A surface that mixes aromatic rings with lysines poses two chemical problems at once: a binder must cover the nonpolar patches without burying the neighbouring charges unpaired. Such a site, on a DUF1905 domain-containing protein from the Parcubacteria group, was the target for a nanobody.

Target sequence: MKKVYSFGARVWLWPGIGGWHFVNVPDSISKDIRKNLGKGMIKIFASVGKTKWGTSLFPHKNSKAEFGYLISVKKIIRKKENIFENDTIKVVFNLK

Starting nanobody: QVQLVESGGGLVQAGGSLRLSCTASGRTFDIYAMAWFRQAPGKEREFLATVFFPFDSTYYMDSVKGRFTISRDKGKNTVYLQMDSLKPEDTAVYYCTAEDDDTSEFGYWGQGTQVTVSS

All structures were modelled, and every effect on binding came from a calculation on the interface rather than from an experiment. Residues are numbered sequentially along each chain, not by an antibody convention, and CDR1 to CDR3 are the nanobody's binding loops. Each step mutated the best design so far, and only mutations described as kept were carried forward.

## Step 1: E105Q

The CDR3 mutation E105Q left predicted binding about the same. The glutamate's backbone had hydrogen-bonded to target K74, whereas glutamine only grazed target G54, T55 and K74. Binder M61 meanwhile met target K39. The negative charge appeared dispensable.

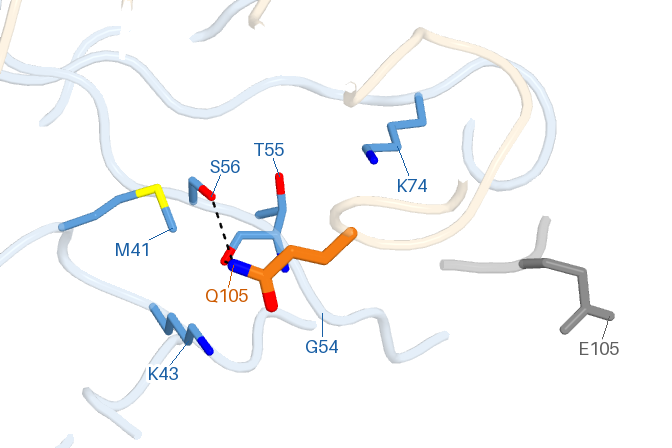
E105Q near target G54, T55 and K74, with the old binder overlaid on the new pose, the old side chain gray, the new one orange and target residues blue. Each close-up shows one of several predicted models, with close polar atoms joined by dashes; the text goes by what most predictions agree on, which may be fewer bonds.

## Step 2: E105R

Reversing the charge with E105R made no appreciable difference to predicted binding. Arginine preserved the hydrogen bond to target K74, a backbone interaction that required no particular side-chain charge.

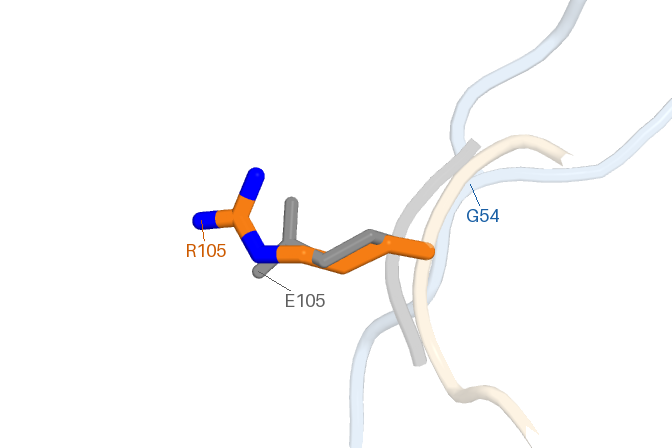
E105R beside target G54.

## Step 3: S104I

With S104I in CDR3, predicted binding was stronger, and the mutation was kept. Isoleucine retained serine's backbone hydrogen bond with target G54 and added packing against target W53 and I76. Its branched hydrocarbon probably covered a nonpolar patch that serine was too small and polar to use.

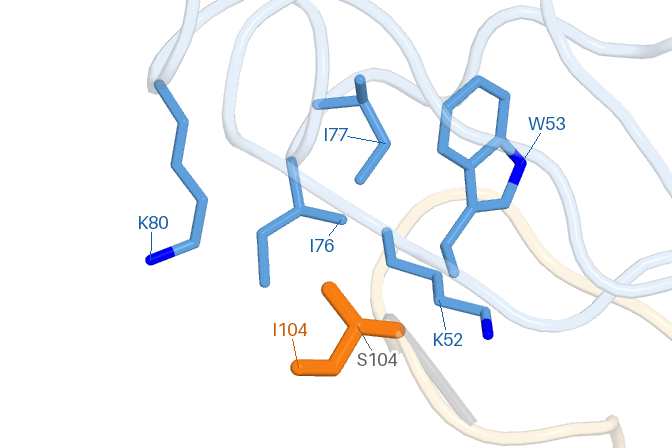
S104I among target W53, I76, I77 and K80.

## Step 4: Y32D

Y32D in CDR1 made predicted binding far weaker. Tyrosine had rested against target W20, F58 and S72 and hydrogen-bonded to target T55. The mutant could not be placed reliably, so its contacts were uncertain, but a short, charged side chain was presumably a poor substitute among aromatic rings.

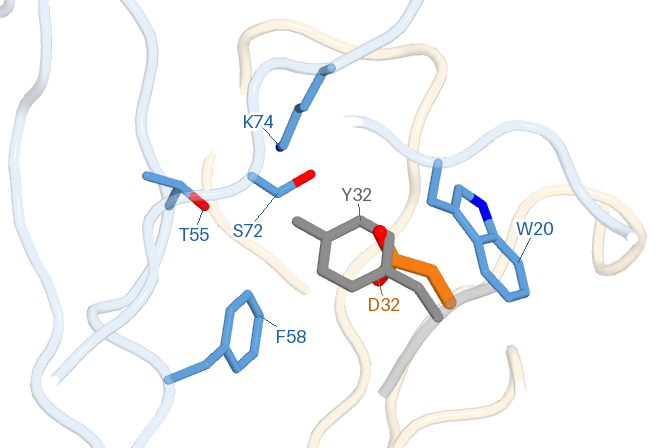
Y32D with target W20, T55, F58 and S72.

## Step 5: D30E

After D30E in CDR1, predicted binding was essentially unchanged. Both acids formed a salt bridge with target K75, whose flexible side chain could plausibly accommodate either length.

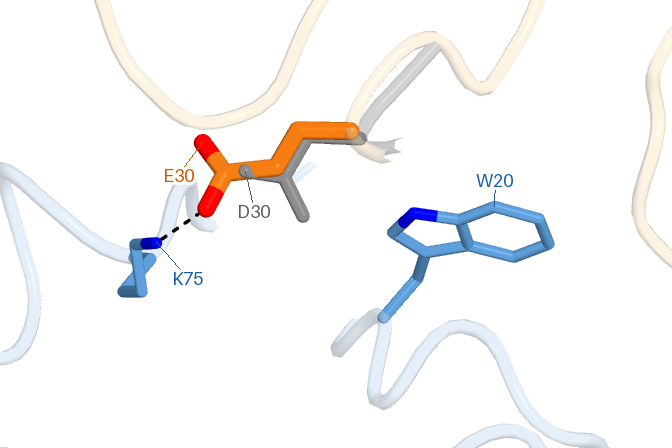
D30E near target W20 and K75.

## Step 6: Y59A

The CDR2 mutation Y59A had little effect on predicted binding. Tyrosine had touched target K39, G40, P59 and F67, of which alanine reached only P59. Despite its broad contact, the ring seemed to contribute little overall.

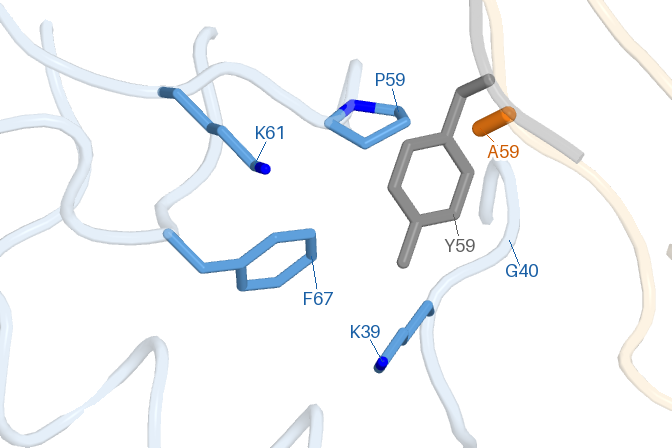
Y59A with target K39, G40, P59 and F67.

## Step 7: P54K, D100G and T103S

Together, P54K, D100G and T103S gave much weaker predicted binding. In CDR2, proline had lain against target W14, W20 and F22, while lysine met only W20. Contacts at binder positions 100 and 103 were unchanged, but binder Y32 lost its hydrogen bond to target T55. Removing a rigid proline or adding a flexible glycine may have unsettled the loops, although no single cause was isolated.

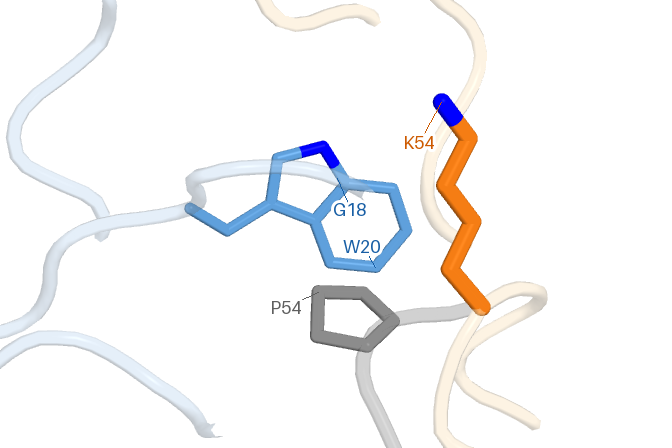
P54K near target G18 and W20, with the old binder overlaid on the new pose.

## Step 8: F55I and G107D

Pairing F55I in CDR2 with G107D in CDR3 strengthened predicted binding, and both were kept. Binder position 55 shifted its packing from target W12, W14 and H60 to W14 and P15. Where glycine had made no lasting contact, aspartate formed a salt bridge with target K43. That charge pairing was a plausible benefit, but either mutation could have been responsible.

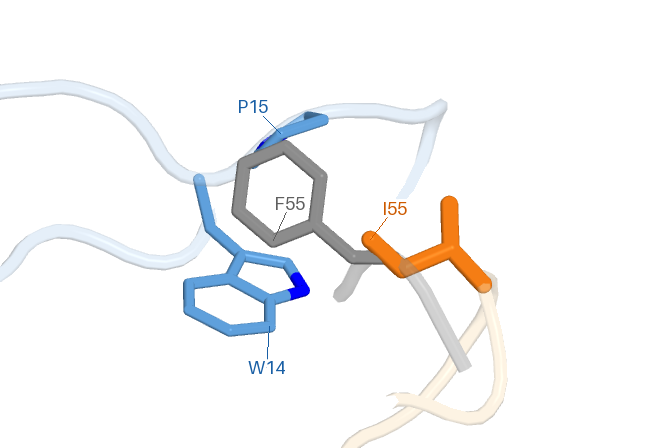
F55I beside target W14 and P15, with the old binder overlaid on the new pose.

## Step 9: T97I, I104D and D107G

When T97I, I104D and D107G were combined in CDR3, predicted binding was weaker. Binder I97 settled against target M41, but D104 gave up isoleucine's packing with target I76 and K80, and G107 lacked the salt bridge to target K43. Either loss could have outweighed the new contact.

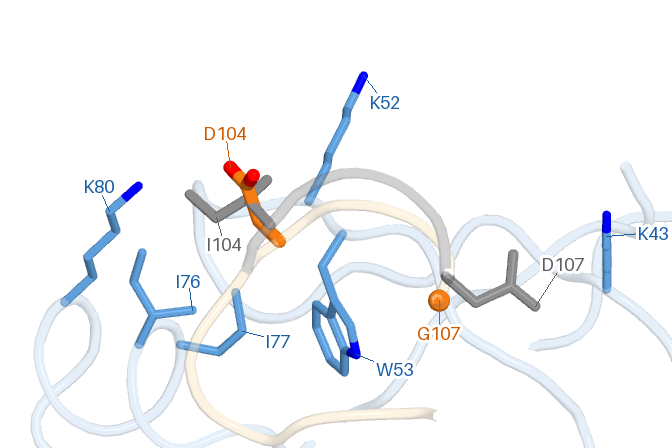
I104D and D107G with target K43, W53, I76 and K80.

## Step 10: D102Y

D102Y in CDR3 left predicted binding roughly level. Aspartate had only brushed target K75 and I76, and tyrosine scarcely reached I76, suggesting that the ring found little surface to cover.

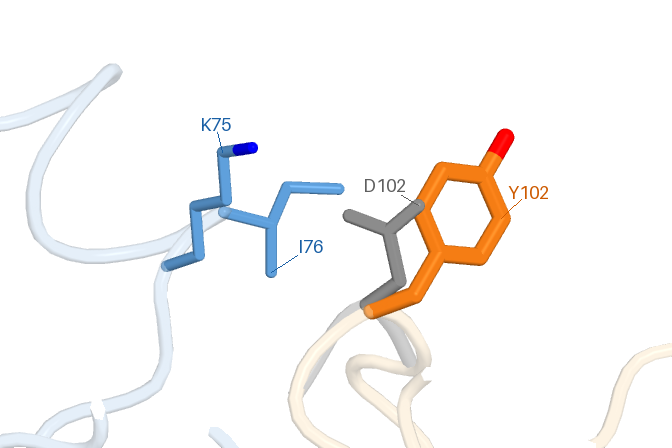
D102Y near target K75 and I76.

## Step 11: D30W

With D30W, predicted binding held steady. The salt bridge to target K75 gave way to packing against the same lysine. An aromatic ring can lie along lysine's hydrocarbon chain, so one interaction may have replaced the other, or neither mattered much.

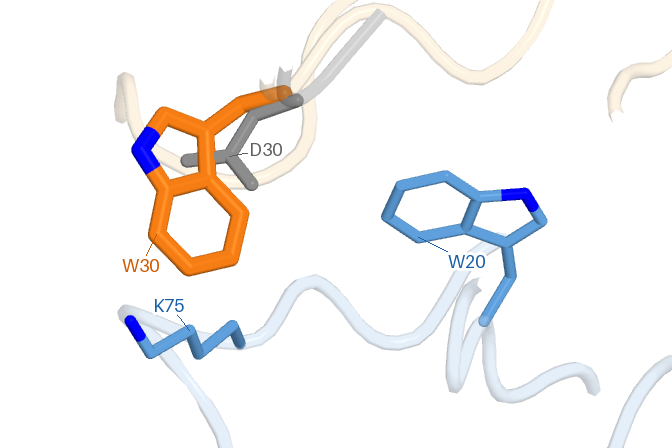
D30W beside target W20 and K75.

## Step 12: D102Q

D102Q produced no clear change in predicted binding. Like aspartate, glutamine made only glancing contact with target K75 and I76. As in step 10, binder D30 lost its salt bridge to target K75 without evident cost.

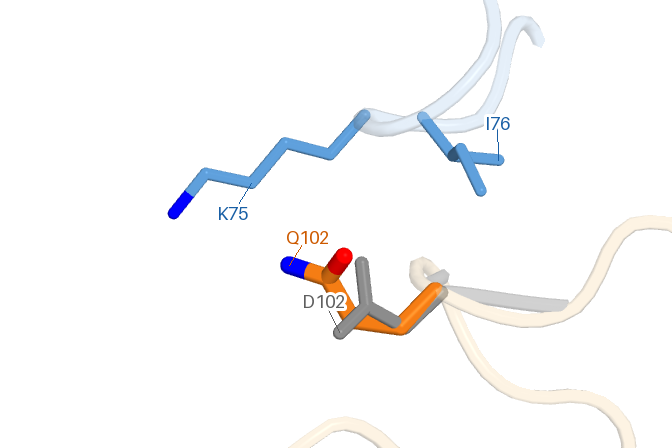
D102Q with target K75 and I76.

## Step 13: Y59D and D100G

The combination of Y59D and D100G weakened predicted binding greatly. Tyrosine had hydrogen-bonded to the backbone of target K39 and contacted target P59, K61 and F67; aspartate packed only against target G40. Binder Y32 again lost its hydrogen bond to target T55.

Because alanine had been tolerated at binder position 59, loss of the ring alone was an unlikely explanation. The new charge may have been costly, or G100 may have loosened CDR3, even though that position hardly touched the target.

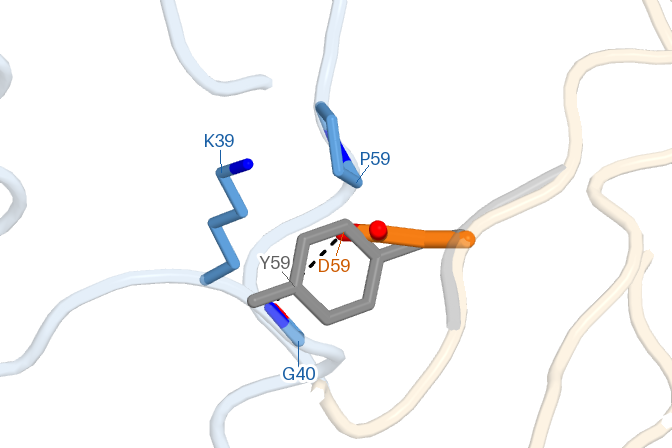
Y59D near target K39, G40 and P59, with the old binder overlaid on the new pose.

## Step 14: D30E, F53M and D102E

Introducing D30E, F53M and D102E left predicted binding much as it was. Binder E30 maintained a salt bridge to target K75, and E102 added another without apparent net benefit. Binder position 53 hydrogen-bonded to target W14 and W20 through its backbone, which may explain why methionine could stand in for phenylalanine.

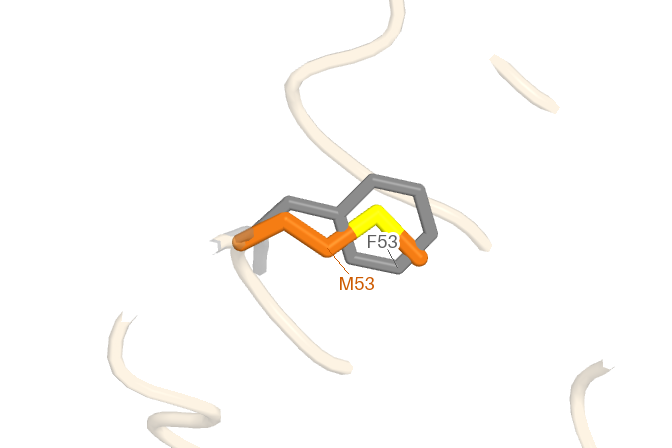
F53M, with no target residue close enough to be drawn.

## Step 15: P54I

P54I led to weaker predicted binding. Proline, which by now rested on target G16, gave way to an isoleucine against target W20. Hydrogen bonds from binder Y32, F53 and Y59 to target T55, W20 and K39, respectively, disappeared. These scattered losses suggested that proline helped shape CDR2, consistent with step 7.

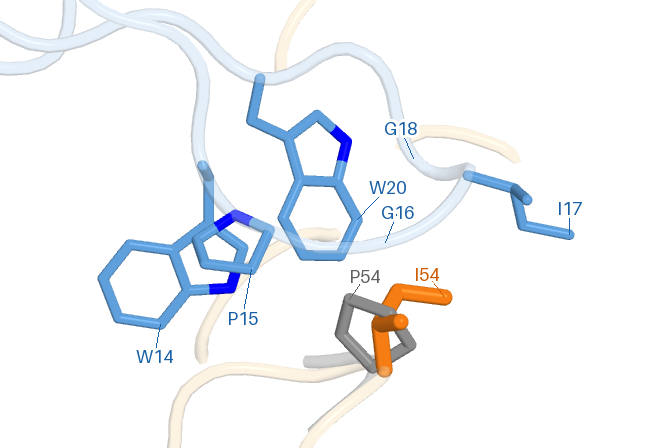
P54I beside target W14, P15, G16 and W20.

## Step 16: T50L, F52M and F53Y

With T50L, F52M and F53Y in CDR2, predicted binding became stronger, and all three were kept. Threonine had made no consistent contact, whereas leucine reached target F58 and P59. Binder M52 preserved the packing against target W14, F22 and F58, and Y53 the backbone hydrogen bonds to target W14 and W20. Leucine's added nonpolar contact offered a simple explanation, though it was never tested alone.

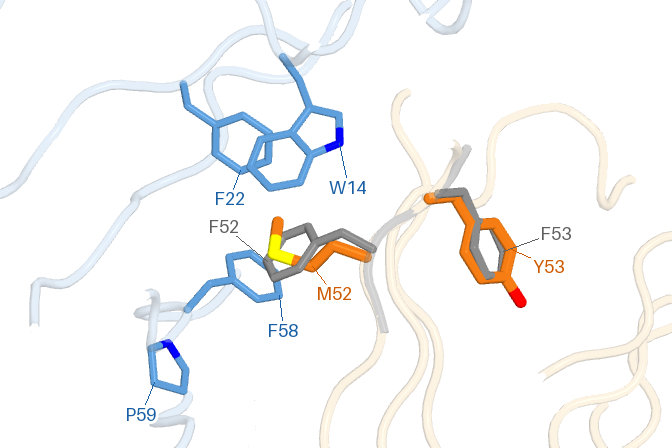
F52M and F53Y with target W14, F22, F58 and P59.

## The final design and its target

The best design overall carried T50L, F52M, F53Y, F55I, S104I and G107D, and its predicted binding was far stronger than that of the starting nanobody.

Final sequence: QVQLVESGGGLVQAGGSLRLSCTASGRTFDIYAMAWFRQAPGKEREFLALVMYPIDSTYYMDSVKGRFTISRDKGKNTVYLQMDSLKPEDTAVYYCTAEDDDTIEFDYWGQGTQVTVSS

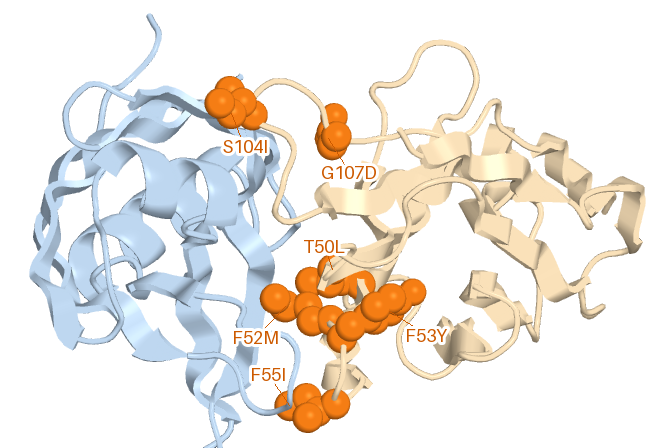
The final complex, with the target pale blue, the binder pale orange and side chains that differ from the start as orange spheres.

The predictions favored a nonpolar centre supported by paired charges. Single mutations gave the clearest evidence for three binder residues: aromatic Y32 against target W20 and F58, rigid P54 in CDR2, and hydrophobic I104 against target W53 and I76. Nonpolar L50, M52 and I55, along with Y53 and acidic D107 opposite target K43, were favored only within combinations. Binder E99 and D101 paired with target K43 and R78, respectively, but were never varied.

Binder positions 30, 102 and 105 accepted every replacement tried, with no predicted gain. The predictions argued against aspartate at position 32 and against replacing P54. Less certainly, because these mutations came with others, they also favored avoiding aspartate at 59 or 104 and glycine at 100 or 107.